User: The target is a helix-turn-helix domain-containing protein from Enterococcus cecorum.

Target sequence: MIIDTEKIEKLLADETISAYEIESKSGVNRTILTKLRRGEAYLDNMTLKNLKKLMEYIEREKNTSGINI

Starting antibody Fv, numbered sequentially along each chain: VH: QVQLVQSGAEVKKPGSSVKVSCKASGGTFRNMALSWVRQAPGQGLEWMGGIIIITGTTNYAQKFQGRVTITADESTSTAYMELSSLRSEDTAVYYCARWPLRGTSPSKLRLYGMKIWGQGTTVTVSS VL: QSALTQPASVSASPGQSITISCTGTSSDVGRGDRISWYQQHPGKAPKLLIFDVTLRASGVSHRFSGSKSGNTASLTISGLQAEDEADYYCSSTSSSYITVFGTGTKVTVL

The two are predicted to dock like this:
Amino acid sequence: MIIDTEKIEKLLADETISAYEIESKSGVNRTILTKLRRGEAYLDNMTLKNLKKLMEYIEREKNTSGINI
Amino acid sequence: QVQLVQSGAEVKKPGSSVKVSCKASGGTFRNMALSWVRQAPGQGLEWMGGIIIITGTTNYAQKFQGRVTITADESTSTAYMELSSLRSEDTAVYYCARWPLRGTSPSKLRLYGMKIWGQGTTVTVSS
Amino acid sequence: QSALTQPASVSASPGQSITISCTGTSSDVGRGDRISWYQQHPGKAPKLLIFDVTLRASGVSHRFSGSKSGNTASLTISGLQAEDEADYYCSSTSSSYITVFGTGTKVTVL
């Protein structure tokens, strides 16, 4: 699996997608997502496991919901 | 919720300086990037410069280089813009605005548009 | 750095769609600089509508959409409403955080 931090950053920048929705569909804790969005944490601080979950979510959604990544 | 409250209106004589303040409340000031944008009467928006608080990095539009100084005081959560050698053409409303600031690491940050704006400060330069 | 070029004014009737262009150069808009769009009603501070070319800010109607082709970014307002009558500005932000606004477009709802 390839981790594309640009796609993850674009997902986090999209204010129309709540941290709650990302959590419910990816399994990544919304507290971590909120900290990332506030600049209180960085992608370099995330576990590989959580980065993979975000990538899987992004791939799953690009064909069904119109995530613009 | 982040708010930006600016200092009050000012009337200045040509050749003097003005220093406008922008106090942030809500959020963590150190994690902010702030810009100063002005708008002369009946004119468009003009970016003057900005500061990234956590790194202390400032950048200025070439037009204002040498006349503008942007600083920040973390103890009061306040940014300042000082414009020197004022002319009548500097008569404008001066806004501070906040960028969401995030990224991969402190050395790889992205700016995602100026989302939060102060109320504006009118500066009038007249004899 | 020159301001990005926008038409001075655009007008249309309620319910119609309009598109506002924002033309720069290959070194800013064309290079994929971060492009944003702002709405400003008279006497008010600007309001962020679109950032990163296509992303809507929170609370902004889906009637607003952004796109880019070559050296030109575009804002489209579909289903034009009376409250859309305002001034609109694009902006380009470089990797060194230098920002340039467009010349501005006055939208009139007929």

All structures and binding outcomes here are computed, not measured.

What does heavy-chain R102I/G103A do?

Reply: It ranks better and becomes the working design. The starting antibody has no reliable placement, but now Ile102 in CDR-H3 rests against the target's Glu9, Leu12 and Arg37. Ala103 meets Tyr42 and hydrogen-bonds, backbone to backbone, with Leu43. Isoleucine plausibly suits Leu12 and avoids repelling Arg37, though either mutation could drive the gain.

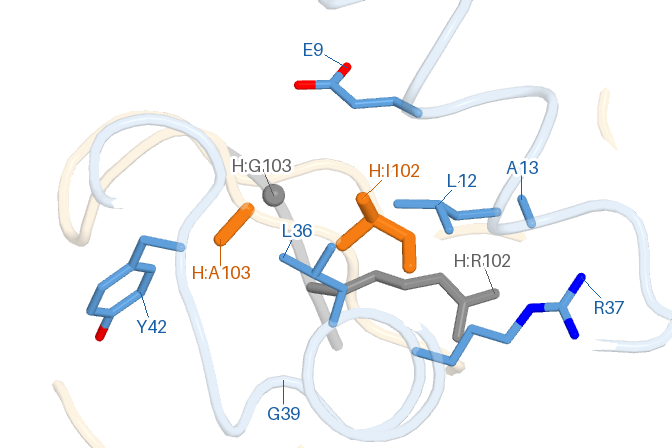
Heavy-chain R102I/G103A near target Glu9, Leu12, Arg37 and Tyr42, with old side chains gray, new ones orange and target residues blue. Each close-up shows one of several predicted models, with close polar atoms joined by dashes; some don't hold up in repeat predictions, and the text doesn't count them.

User: What about heavy-chain A103G with light-chain L55M?

Reply: The ranking is essentially unchanged, so the working design stays. Gly103 loses the target's Tyr42 but keeps the Leu43 backbone bond, which needs no side chain. New contacts may compensate: light-chain Met55 in CDR-L2 reaches Asp14, while heavy-chain Leu109 and Arg110 meet Tyr42 and Glu9, respectively.

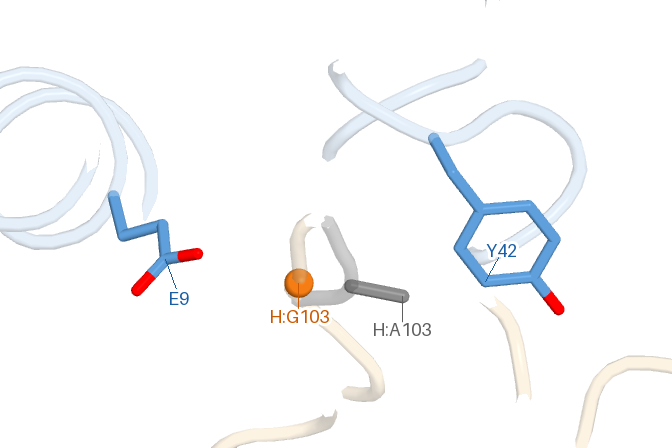
Heavy-chain A103G with target Glu9 and Tyr42.

User: And heavy-chain P106L with light-chain A57G?

Reply: Predicted binding is about the same, and neither mutation is kept. Leu106 lies against the target's Tyr42 as proline did, suggesting that either nonpolar side chain serves. Light-chain Gly57 gives up only a marginal contact with Glu15.

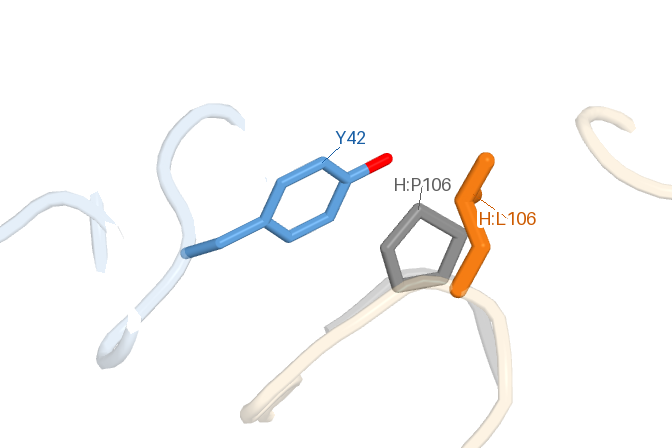
Heavy-chain P106L with target Tyr42.

User: How does heavy-chain P106A/R110P/Y112P fare?

Reply: It ranks far worse, with no dependable bound structure. In the working design, these CDR-H3 residues supply Pro106's contact with the target's Tyr42, Arg110's salt bridge to Glu6 and Tyr112's contact with Ala13. Besides removing those side chains, the mutations add prolines that may distort the loop.

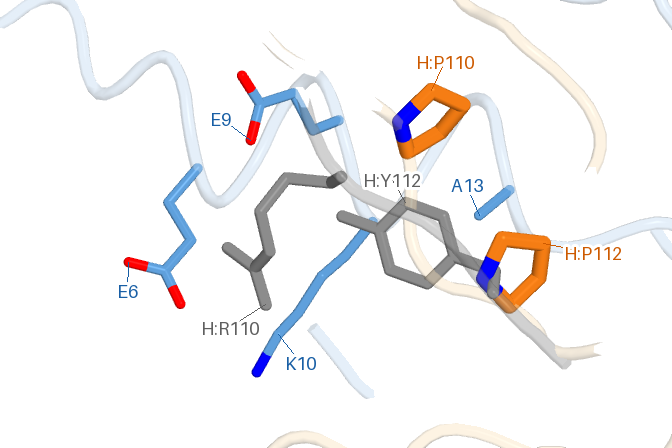
Heavy-chain R110P/Y112P laid onto the earlier design's pose, with target Glu6 and Ala13.

User: What happens with heavy-chain T28E/Y112G?

Reply: The design underperforms in silico, and its placement becomes uncertain. Thr28 in CDR-H1 had hydrogen-bonded to the target's Glu40, which a glutamate might repel. Gly112 also removes the ring that covered Ala13. Either could be responsible.

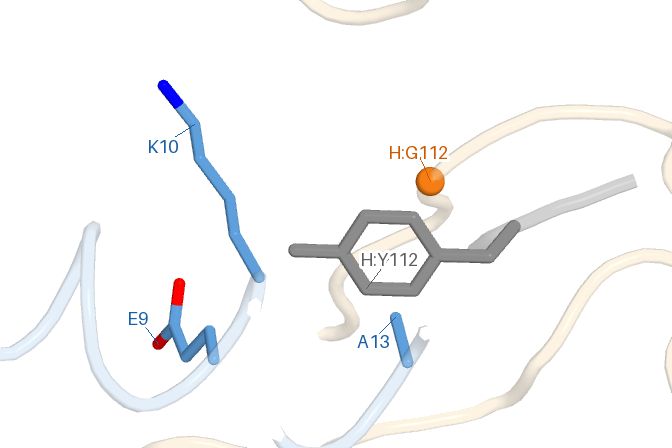
Heavy-chain Y112G with target Glu9, Lys10 and Ala13.

User: And heavy-chain L101D/I102M/Y112W?

Reply: Predicted affinity is lower, again without a trustworthy pose. Aspartate puts a charge where Leu101 skimmed the target's Leu36, Arg37 and Gly39. Met102 and Trp112 remain hydrophobic, but their shapes may fit less well around Leu12 and Ala13.

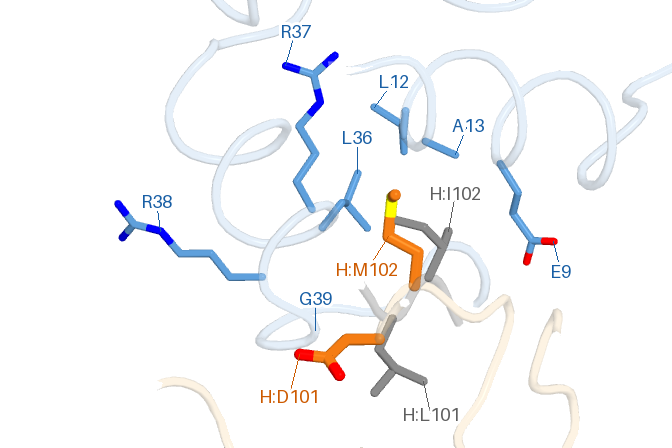
Heavy-chain L101D/I102M with target Leu12, Leu36, Arg37 and Gly39.

User: What comes of heavy-chain P100Q/L101T with light-chain S95D?

Reply: The modelled interface improves greatly, making this the working design. Pro100 only grazed the target's Glu15, whereas Gln100 sits against Ala13 and hydrogen-bonds to its backbone. Thr101 stays peripheral, and light-chain Asp95 in CDR-L3 makes no lasting contact. Heavy-chain Asn31 gains a bond to the Gly39 backbone, while Arg110 loses its Glu6 salt bridge. Glutamine's amide is a plausible contributor, but its effect is not isolated.

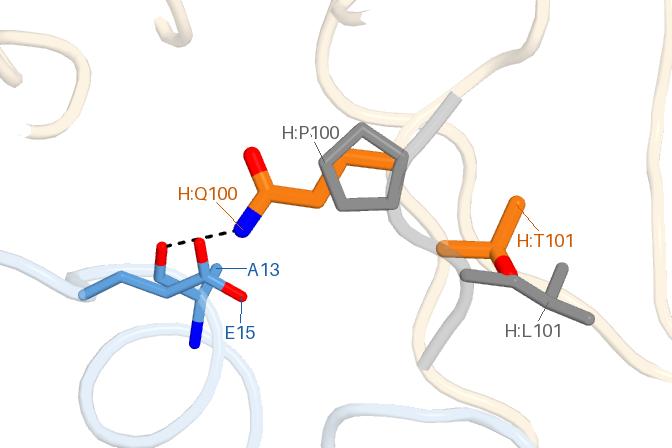
Heavy-chain P100Q/L101T with target Ala13 and Glu15.

User: How about heavy-chain Q100R/A103G?

Reply: It ranks worse. Arg100 keeps the bond to the target's Ala13 and adds a salt bridge to Glu15, while heavy-chain Arg98 gains a bond to the Arg38 backbone. However, Gly103 loses Tyr42, although Leu109 now touches it, and Tyr112 leaves Glu9. Since glycine was tolerated earlier, arginine may be the poorer fit, but the contacts do not settle this.

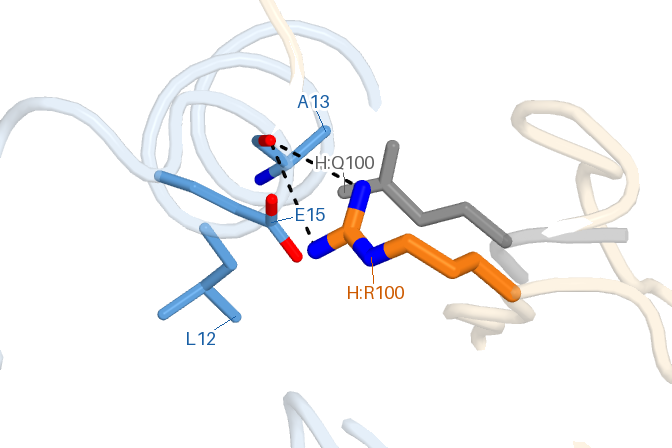
Heavy-chain Q100R with target Leu12, Ala13 and Glu15.

User: What does heavy-chain A103P/T104N do?

Reply: Predicted binding is much weaker, which the contacts do not explain. Pro103 retains the target's Tyr42 and Leu43 and adds Gly39. Asn104, like threonine, hydrogen-bonds to Glu9 and the backbones of Leu43 and Asp44. Strain in this closely paired stretch of backbone is one possibility.

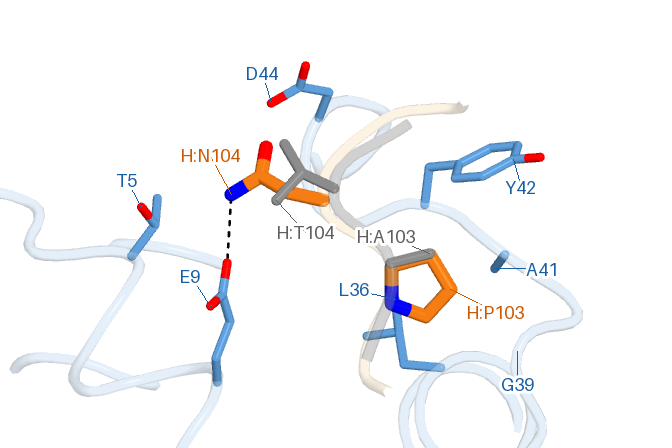
Heavy-chain A103P/T104N with target Glu9, Gly39, Tyr42 and Asp44.

User: And heavy-chain A103G/T104V?

Reply: The modelled interface deteriorates sharply. The backbone bonds survive, but valine, though shaped like threonine, lacks the hydroxyl to bond with the target's Glu9. Gly103 loses Tyr42, and Gln100 sits less snugly against Ala13. Given the earlier neutral design with Gly103, Val104 is the likelier cause. Yet Asn104 kept the Glu9 bond in a design that also fell, so shape may matter too.

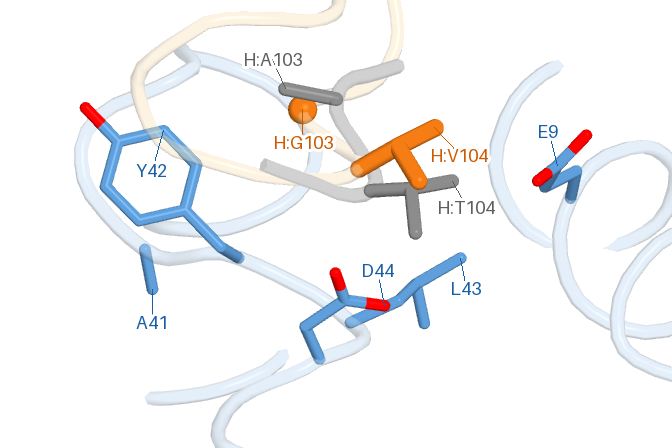
Heavy-chain A103G/T104V with target Glu9, Tyr42, Leu43 and Asp44.

User: What about heavy-chain T55Q/L109I?

Reply: It outperforms the working design in silico and replaces it. Neither position 55 in CDR-H2 nor 109 in CDR-H3 consistently touches the target, before or after. Gln100 even loses its packing against Ala13, and Tyr112 its contact with Glu9. The contacts offer no explanation, so the effect may be indirect, through loop shape.

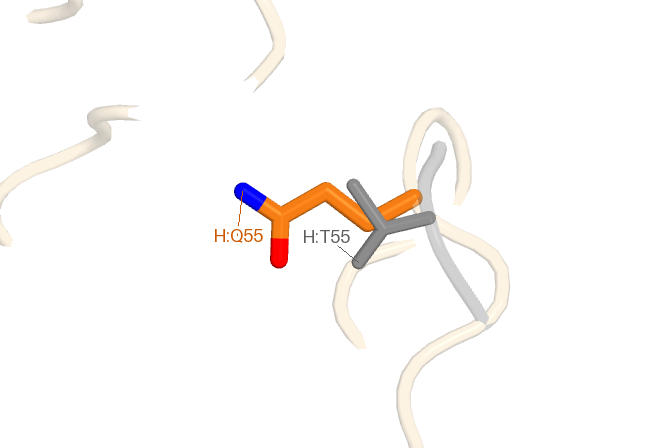
Heavy-chain T55Q, with no target residue close enough to draw.

User: How does heavy-chain R98L/I102W with light-chain L55W compare?

Reply: It ranks far worse and cannot be placed reliably. Leu98 cannot reproduce arginine's hydrogen bond to the target's Arg38 backbone. The tryptophans may be too bulky where Ile102 met Glu9 and Leu12, and where light-chain Leu55 met Lys10.

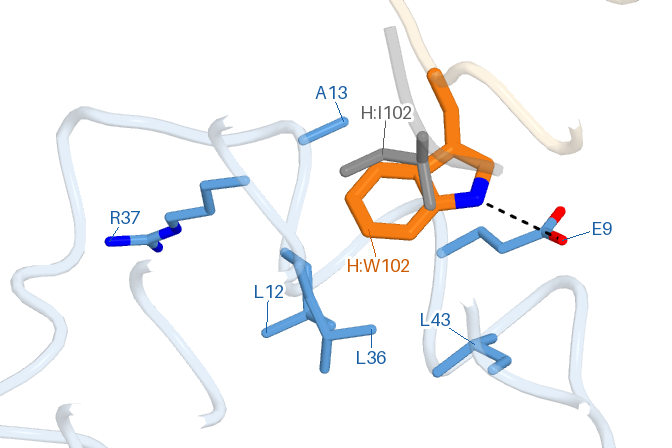
Heavy-chain I102W with target Glu9, Leu12 and Arg37.

User: What happens with heavy-chain T101R/Y112R and light-chain F51R?

Reply: Predicted affinity is far lower, despite many new contacts. Arg101, at a previously peripheral position, hydrogen-bonds to the target's Gly39 and Tyr42. Arg112 trades Ala13 for salt bridges to Glu6 and Glu9, and light-chain framework Arg51 bonds to Ala13 and Glu15. Meanwhile, Ala13 loses both aromatic neighbors and its bond to heavy-chain Gln100. Exposed salt bridges, which compete with water, may not repay that loss.

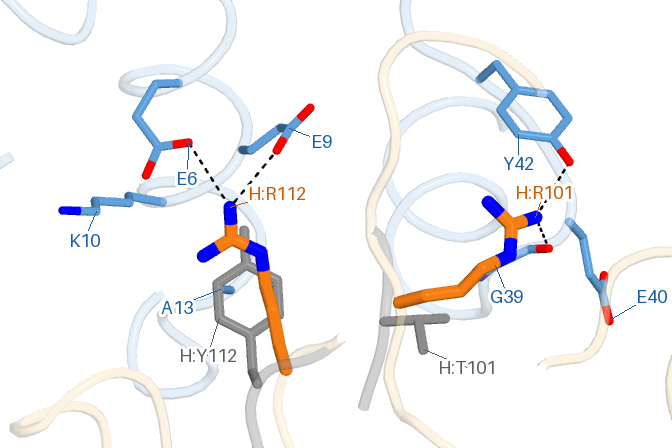
Heavy-chain T101R/Y112R with target Glu6, Glu9, Ala13, Gly39 and Tyr42.

User: And heavy-chain N31D/P106K/Y112E?

Reply: It underperforms badly in silico. Asp31 in CDR-H1 loses asparagine's bond to the target's Gly39 backbone and sits near the like-charged Glu40. Lys106 and Glu112 still touch Tyr42 and Ala13, respectively, but bring charge to largely nonpolar contacts. Gln100 also loses its Ala13 bond. Any of these could contribute.

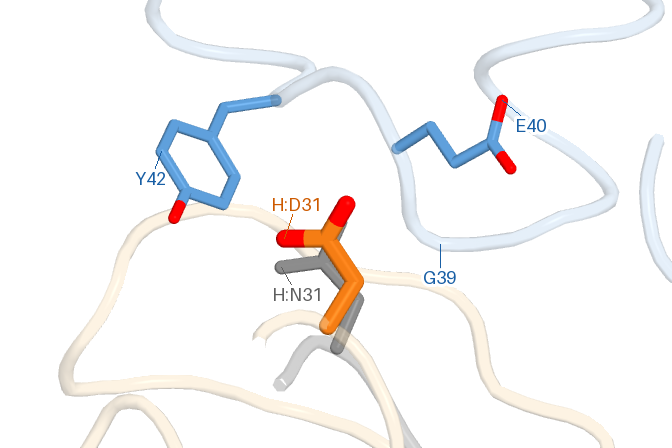
Heavy-chain N31D with target Gly39, Glu40 and Tyr42.

User: What about heavy-chain R98Q/T101N with light-chain R56S?

Reply: Predicted binding holds level, and the working design stays. Gln98 drops the bond to the target's Arg38 backbone, suggesting that it is dispensable. Asn101 only brushes the stretch from Leu36 to Gly39, much as threonine did, and light-chain Ser56 grazes Thr16 like the arginine before it.

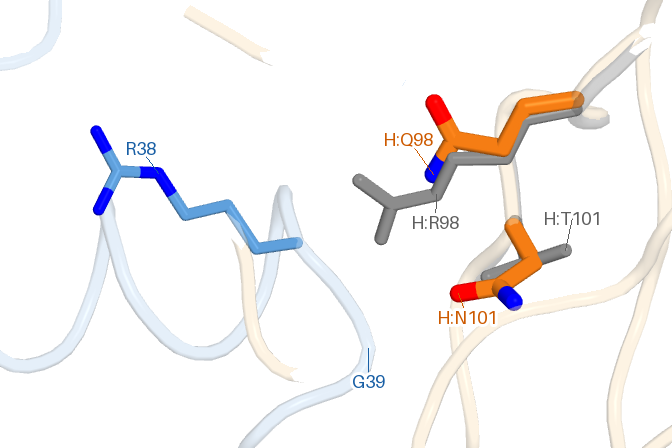
Heavy-chain R98Q/T101N with target Arg38 and Gly39.

User: Which design is best overall?

Reply: The one carrying heavy-chain T55Q/P100Q/L101T/R102I/G103A/L109I and light-chain S95D. It ranks far better than the start, and its modelled interface is confident.

Sequence: VH: QVQLVQSGAEVKKPGSSVKVSCKASGGTFRNMALSWVRQAPGQGLEWMGGIIIIQGTTNYAQKFQGRVTITADESTSTAYMELSSLRSEDTAVYYCARWQTIATSPSKIRLYGMKIWGQGTTVTVSS VL: QSALTQPASVSASPGQSITISCTGTSSDVGRGDRISWYQQHPGKAPKLLIFDVTLRASGVSHRFSGSKSGNTASLTISGLQAEDEADYYCSSTSDSYITVFGTGTKVTVL

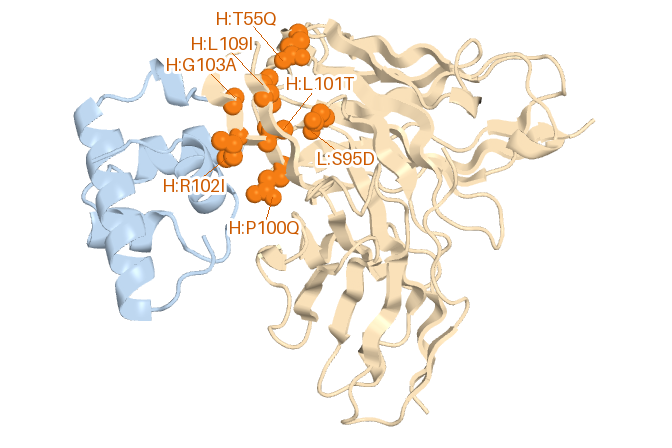
The final complex, with the target pale blue, the binder pale orange and side chains that differ from the start as orange spheres.

User: What does this target want from a binder?

Reply: The predictions favor an interface led by CDR-H3, though mutations came in groups, so individual preferences are inferences. On the heavy chain, they favor isoleucine at 102 against the target's Glu9 and Leu12, a small residue at 103, and threonine at 104 bonding to Glu9. The backbone at 103 and 104 pairs with the target's Leu43 and Asp44, while proline or leucine at 106 covers Tyr42.

Around the target's Ala13, they favor heavy-chain Gln100 as a hydrogen-bond donor, with the rings of heavy-chain Tyr112 and light-chain Phe51 alongside. Every design replacing Tyr112 ranks lower. Neutral polar heavy-chain Thr28 and Asn31 suit the target's Glu40 and Gly39. Heavy-chain Lys115 and light-chain Ser58 meet Glu15, and light-chain Leu55 meets Lys10, though these roles are less tested.

The predictions disfavor acidic residues near the target's Glu40, charge at heavy-chain 101, extra bulk at 102, new prolines in CDR-H3, and trading the aromatic cover of Ala13 for salt bridges.